# Designing a minibinder against a DUF4232 domain

The starting design is a 73-residue minibinder that lays a four-stranded sheet and the end of a helix against a DUF4232 domain-containing protein from Streptomycetaceae. All structures and changes in binding here come from computation rather than experiment.

Target: MAACTQKELAVSAVKERDLRHLALTVQNASDKKCNLYGYPIVKLGADAQFTTPVIKDSNGTPGEPVTLDPGREAYAALLVSSGNTGEHEARSITLTLQGSKADSTVGKPIDVPMPADALYADNDQRVTYWTTASGFALRFIMSK

Starting binder: QLEFFKALMEAISSSFPDDLEIINANIYDDDNAFFVVREKETGRRVAFIRFYKKDGKYRIKFLLSDREREKLQ

Predicted complex (target, then binder):
Amino acid sequence: MAACTQKELAVSAVKERDLRHLALTVQNASDKKCNLYGYPIVKLGADAQFTTPVIKDSNGTPGEPVTLDPGREAYAALLVSSGNTGEHEARSITLTLQGSKADSTVGKPIDVPMPADALYADNDQRVTYWTTASGFALRFIMSK
Amino acid sequence: QLEFFKALMEAISSSFPDDLEIINANIYDDDNAFFVVREKETGRRVAFIRFYKKDGKYRIKFLLSDREREKLQ
């Protein structure tokens, strides 16, 4: 089964409780099933030195891809900051899709439409694995 | 190319309720572009609109969010 690619995915970022708590939403815009692997590789800001670390415990189905039927959605929760200190301004969200092989990627980075003019990120930023259950993903970021 | 998609989006958006807006999401090339339809007040996504070319013809596909799709059921 083919990996989902940027040309076949519609991508958005949705504010949940506030701009520190986002849901990254992808929707399969093609007529074929496709697989999402791992977690989204996220950079907050064009000058980011690191990609957003993953919350390993958020992987509800280790070793399994998320398979999207045509028109269906998947989600990853994104914590932009813990709110503690050391925030920096980010005017972009870029998202890179992982491939089926370890450390592989599929396609070019995706510029995700911003939910606001800027986000304020810190070193406590975290992202979850892909899931079809948005409530499950969001629980990993809502304690902070 | 890009101006064609923008003009088409402007024409379509005039038919939308005032509480919705369309923004550019991703324009990958002349043959594939996505736009987001969202609520102005909340920023919640209602739908994507995809413009793409297949078999020499441009096509438009509306992709309702799961939340909006459930409202139709």

Target residues are labelled as such; all others are the binder's. Phe34 and Phe48 cover the strand around target Ala10, Tyr28 lies against target Gln6 and Lys7, and Leu63 rests on target Ala29. Arg45 forms a salt bridge with target Glu73. Each mutant is made from, and compared with, the best design so far, called the reference.

## Across the binder's sheet

Problem: Do R45F and L64A improve predicted affinity?

Solution: No, predicted affinity is about steady, and the reference stays. Phe45 trades arginine's salt bridge and its hydrogen bonds to target Ser12 and Gln27 for packing on target Thr25. Position 64 still bonds to target Gln27 through its backbone, which needs no particular side chain.

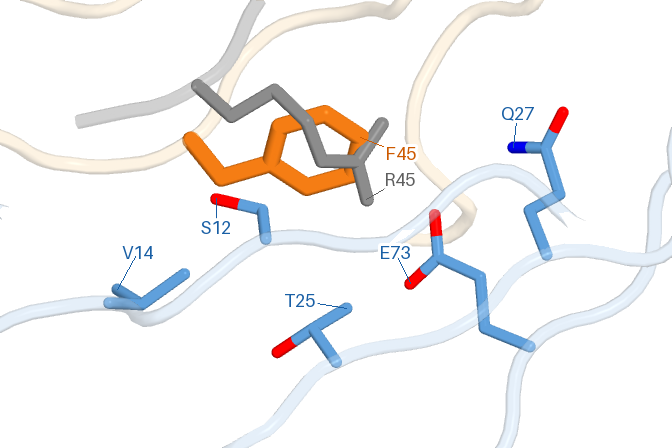
R45F near target Thr25, Gln27 and Glu73, with the old side chain gray, the new one orange and target residues blue. In every panel, a dashed line is a polar contact in that particular model; the description keeps to bonds found in a majority of the models.

Problem: Would you expect Y28V with K61Q to help the binder engage the target?

Solution: Yes, they should help, and this becomes the reference. Val28 loses tyrosine's hydrogen bond but still packs against target Gln6 and Lys7. Gln61 gives up a salt bridge to target Asp31 while keeping the bond to target Ala29's backbone. Neither mutation can be credited alone.

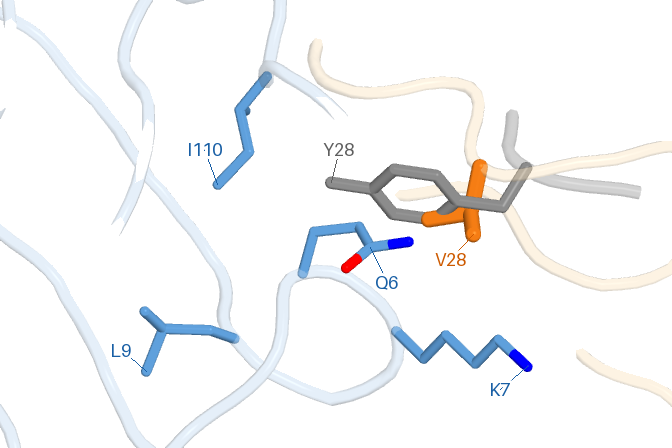
Y28V beside target Gln6 and Lys7.

Problem: Up, down or flat: predicted binding after L63F?

Solution: Sharply down, so Leu63 stays. Leucine packs on target Ala29, whereas the mutant cannot be placed reliably, leaving no contacts to explain the drop.

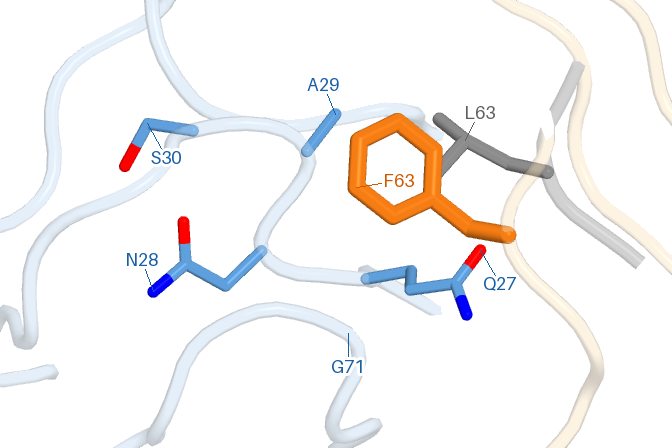
L63F near target Gln27, Ala29 and Ser30.

Problem: Could you tell me whether F48A improves modelled affinity?

Solution: No, modelled affinity drops, and Phe48 stays. Its ring covers target Ala10, Val11, Ser12 and Gln27, a patch that alanine only grazes. Losing that buried surface probably explains the cost.

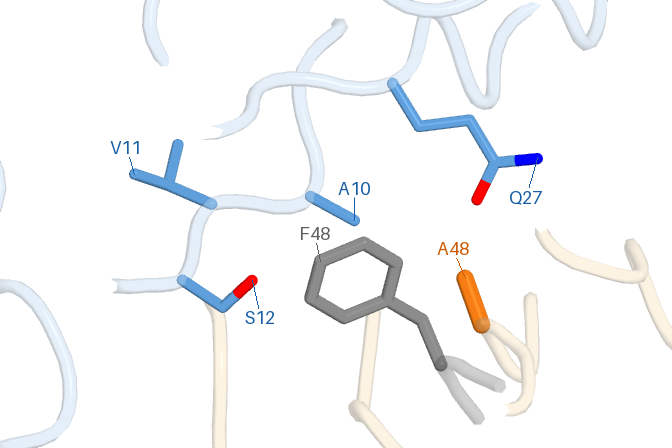
F48A over target Ala10, Val11, Ser12 and Gln27.

## The first strand and its neighbours

Problem: Would you expect N24L to help engagement?

Solution: Yes, it should, and Leu24 joins the reference. Either side chain merely brushes target Pro113, but nearby Asn26 now hydrogen-bonds to the backbone of target Leu9 and Val11. The benefit may be indirect, through better seating of the strand.

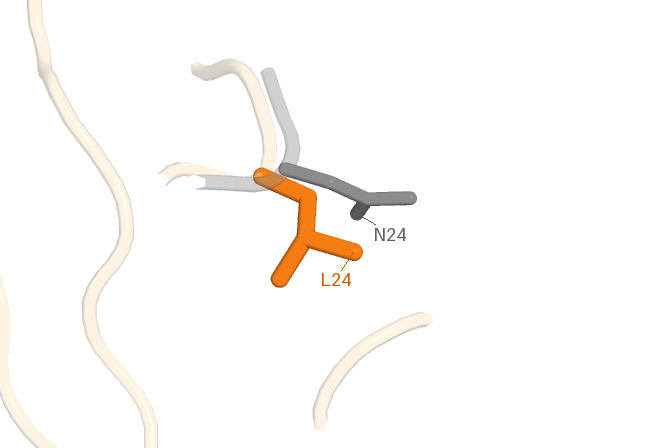
N24L, with no target residue near enough to draw.

Problem: Up, down or flat: predicted binding after V28E and R50K?

Solution: Far down, and both are discarded. Glu28 packs on target Gln6 instead of Lys7, while Lys50 bonds to the backbone of target Ala29 instead of Lys7. Asn26 loses its backbone bonds too, suggesting that this edge loosens.

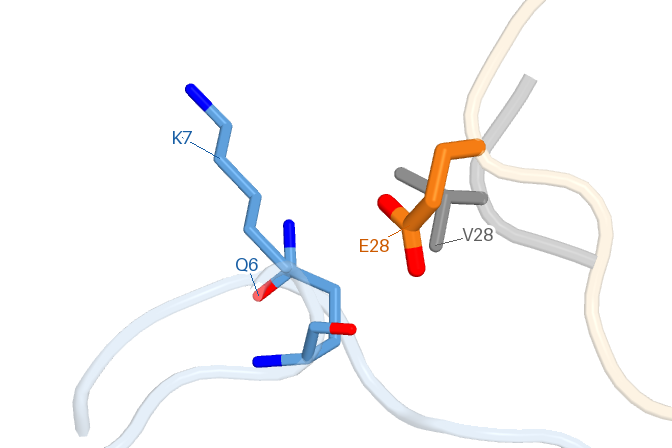
V28E beside target Gln6 and Lys7.

Problem: Do F34M, R38Y and D66L improve predicted affinity?

Solution: No, predicted affinity falls steeply, and the reference stands. In the reference, Phe34 packs on target Glu8 through Ala10 and on target Ala29, Arg38 skims target Met114 and Pro115, and Asp66 meets target Glu73. The mutant has no dependable placement, so the cause is unresolved.

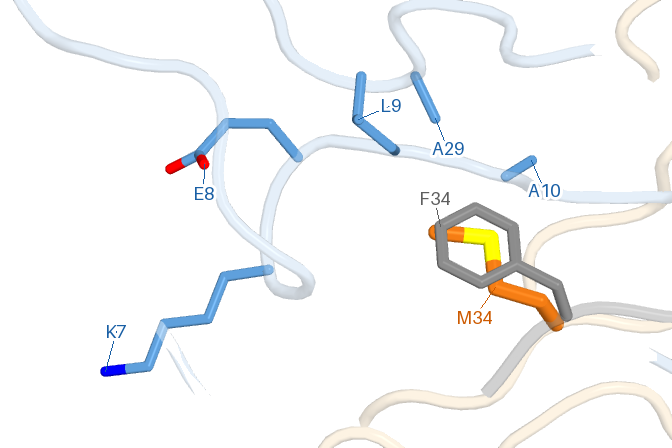
F34M near target Glu8, Leu9, Ala10 and Ala29.

## The strands beside target Ala29

Problem: Would you expect Q61T with L64H to aid engagement?

Solution: No, they should hinder it badly, and neither is kept. His64 preserves the backbone bond to target Gln27, but the shorter Thr61 loses the bond to target Ala29. Asn26 and Asn32 also lose backbone bonds, so the disturbance appears to spread.

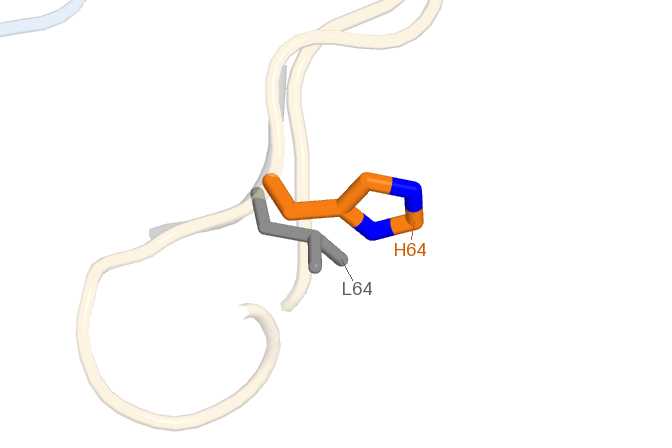
L64H, with no target residue within drawing range.

Problem: Up, down or flat: computed binding after K54Q, L63I and S65T?

Solution: Far down, leaving the reference unchanged. Leu63 packs on target Ala29, while Lys54 and Ser65 only skim target Asp31 and Glu73, respectively. The mutant's position is too uncertain to show what replaces these contacts.

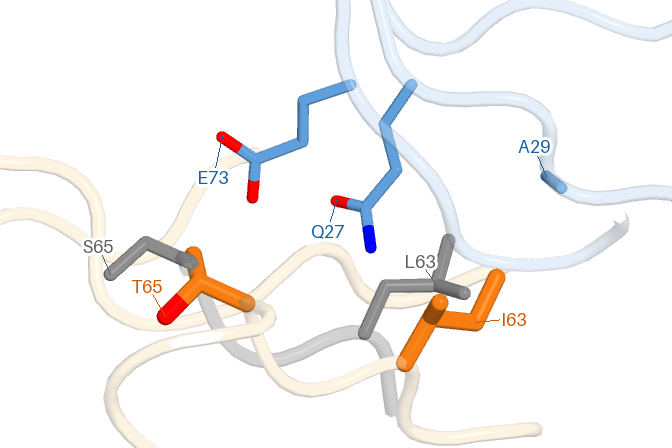
L63I and S65T near target Gln27, Ala29 and Glu73.

Problem: Can you tell whether Q61I improves predicted affinity?

Solution: It does not: predicted affinity drops, and Gln61 stays. Isoleucine's side chain cannot hydrogen-bond and hardly reaches target Ala29, and Asn26 again loses its backbone bonds. Like threonine, it branches close to the backbone, which may fit poorly here.

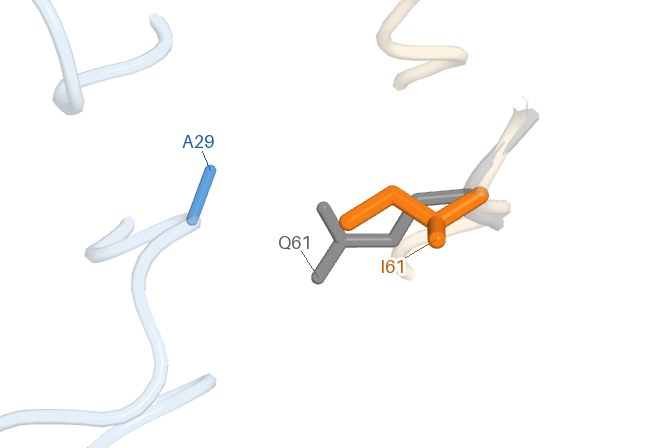
Q61I beside target Ala29.

Problem: Would you expect R50K alone to help engagement?

Solution: No, it should hinder it, so Arg50 stays. Lysine bonds to the backbone of target Ala29 instead of Lys7, and Asn32 and Gln61 lose their backbone bonds. Since the charge is unchanged, arginine's broad, hydrogen-bonding tip is probably what matters.

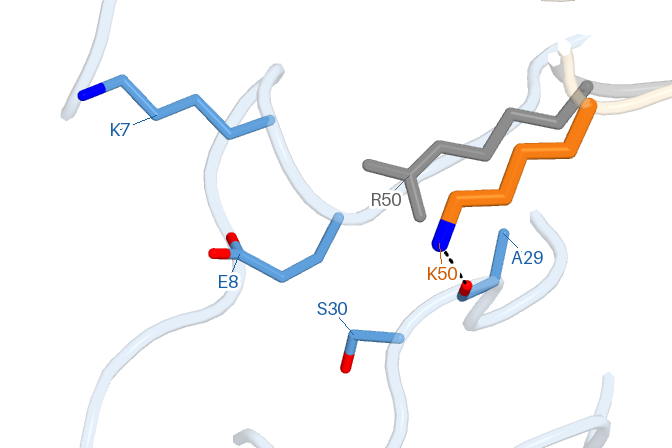
R50K near target Lys7 and Ala29.

## Around target Val14, Ala29 and Glu73

Problem: Up, down or flat: predicted binding after G43L?

Solution: Up, and Leu43 enters the reference. Glycine scarcely meets target Val14, whereas leucine packs against it, plausibly shielding a nonpolar surface from water.

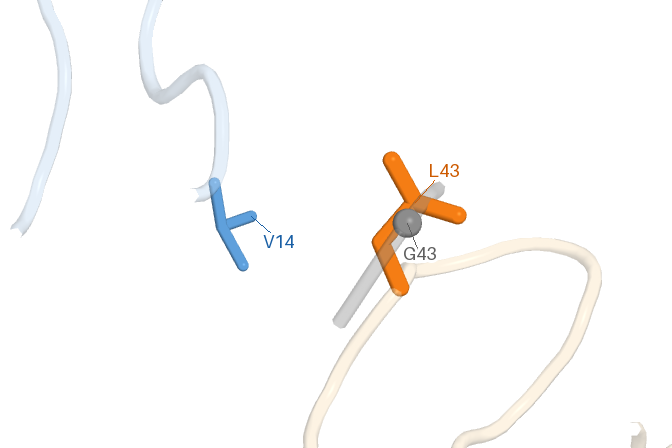
G43L beside target Val14.

Problem: Does L63F improve predicted affinity in this reference?

Solution: No, predicted affinity plunges, and Leu63 remains. The ring packs on target Ala29 as leucine does, but Arg50 and Gln61 lose their backbone bonds and Leu43 leaves target Val14. The extra bulk may displace the sheet in this background.

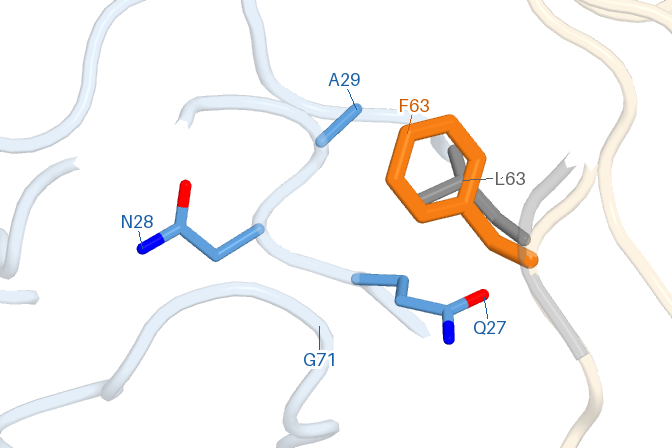
L63F near target Gln27, Asn28 and Ala29.

Problem: Would you expect S65T to aid engagement?

Solution: No, it should hinder it, so Ser65 stays. Both residues only graze target Glu73, but Asp66 loses its backbone bond to that residue, Arg45 its bond to target Gln27, and Leu43 its packing. The added methyl group may distort this loop.

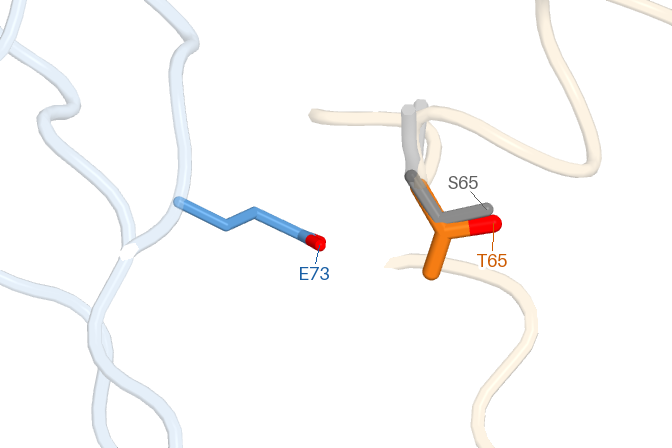
S65T beside target Glu73.

Problem: Up, down or flat: modelled binding after N26T and R45M?

Solution: Steeply down, and neither is retained. Thr26 loses asparagine's bonds to the backbone of target Leu9 and Val11. Met45 swaps polar contacts with target Gln27 and Glu73 for packing on target Thr25. The earlier Phe45 mutant makes a similar swap at no apparent cost, which casts suspicion on Thr26 without isolating it.

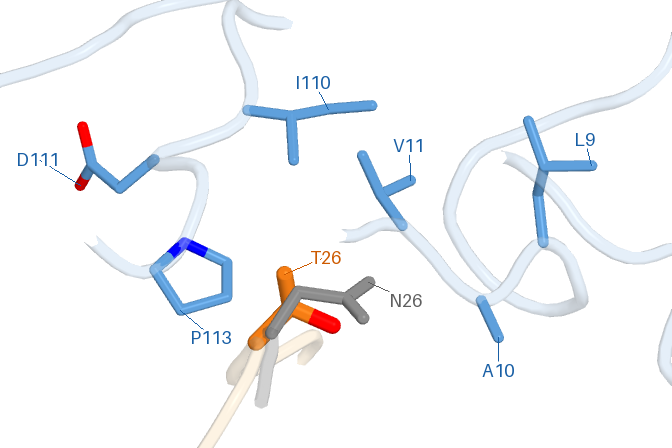
N26T near target Leu9, Val11 and Ile110.

## The second strand and its neighbours

Problem: Do N32L, L63F and E70R improve predicted affinity?

Solution: Yes, predicted affinity improves, and all three join the reference. Leu32 replaces a bond to target Lys7's backbone with packing on that residue, and Phe63 extends from target Ala29 to Ser30. Position 70 makes no lasting contact either way. Arg50 and Gln61 gain polar contacts with target Asp31. Since L63F alone fares badly, its effect seems to depend on the accompanying mutations.

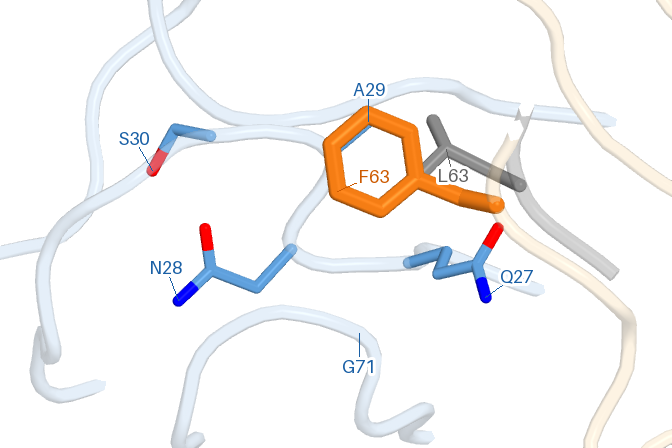
L63F near target Asn28, Ala29 and Ser30.

Problem: Would you expect F34Y, R45G and L64R to help engagement?

Solution: No, they should hinder it greatly, and the reference holds. Tyr34 keeps its packing and adds a bond to target Lys7's backbone, Gly45 loses the salt bridge, and Arg64 keeps the backbone bond to target Gln27. The binder shifts and Asn26 loses its backbone bonds, which may outweigh any gain.

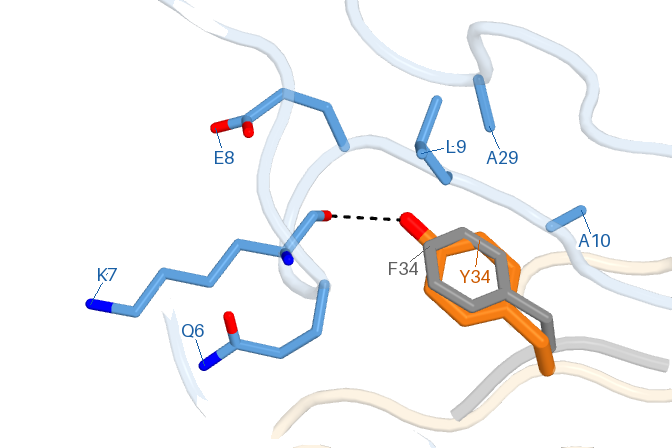
F34Y near target Lys7, Leu9, Ala10 and Ala29.

Problem: Up, down or flat: predicted binding after L8Q, R38W and Q61K?

Solution: Up, and all three are kept. Trp38 packs on target Val14, where arginine has no stable contact, while position 8 stays clear of the target. Lys61 drops glutamine's bond to target Asp31, and Arg50 moves from that residue to the backbone of target Lys7 and Ala29. The new packing plausibly helps, but its share is unknown.

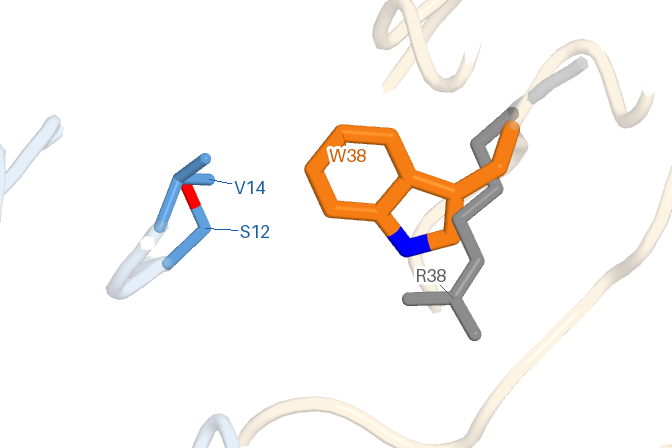
R38W near target Ser12 and Val14.

## What the target wants

This last mutant is the best overall, with a confidently modelled interface and predicted binding far better than the starting design's.

Final binder: QLEFFKAQMEAISSSFPDDLEIILANIVDDDLAFFVVWEKETLRRVAFIRFYKKDGKYRIKFFLSDRERRKLQ

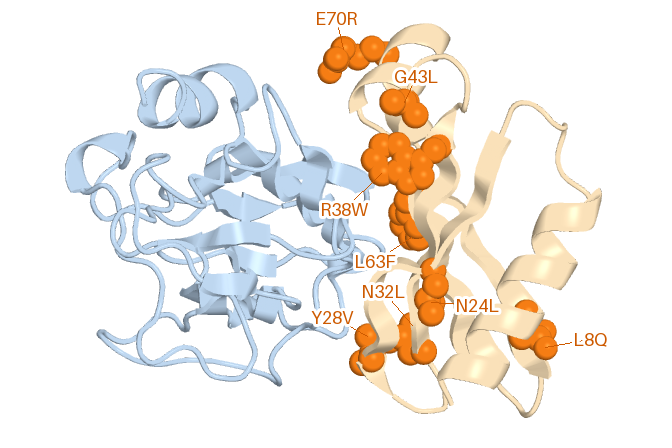
The final complex, with the target pale blue, the binder pale orange and side chains that differ from the start as orange spheres.

The predictions favor a nonpolar centre, with Phe34 and Phe48 over the strand around target Ala10. Val28 and Leu32 pack against target Lys7, and a large nonpolar side chain, Leu43 or later Trp38, covers target Val14. Leu24 appears to help indirectly.

They also favor polar groups that reach the target's backbone: Asn26 for target Leu9 and Val11, and Arg50 for target Lys7 and Ala29. Positions 64 and 66 bond through their own backbones to target Gln27 and Glu73. Arg45 pairs with target Glu73, though that salt bridge seems replaceable, and position 61 accepts a long polar side chain, glutamine or lysine.

The predictions disfavor alanine at 48, lysine at 50, isoleucine at 61 and threonine at 65, along with combinations that pull Asn26 off the target's backbone. At position 63, over target Ala29, they favor leucine unless phenylalanine arrives together with N32L and E70R.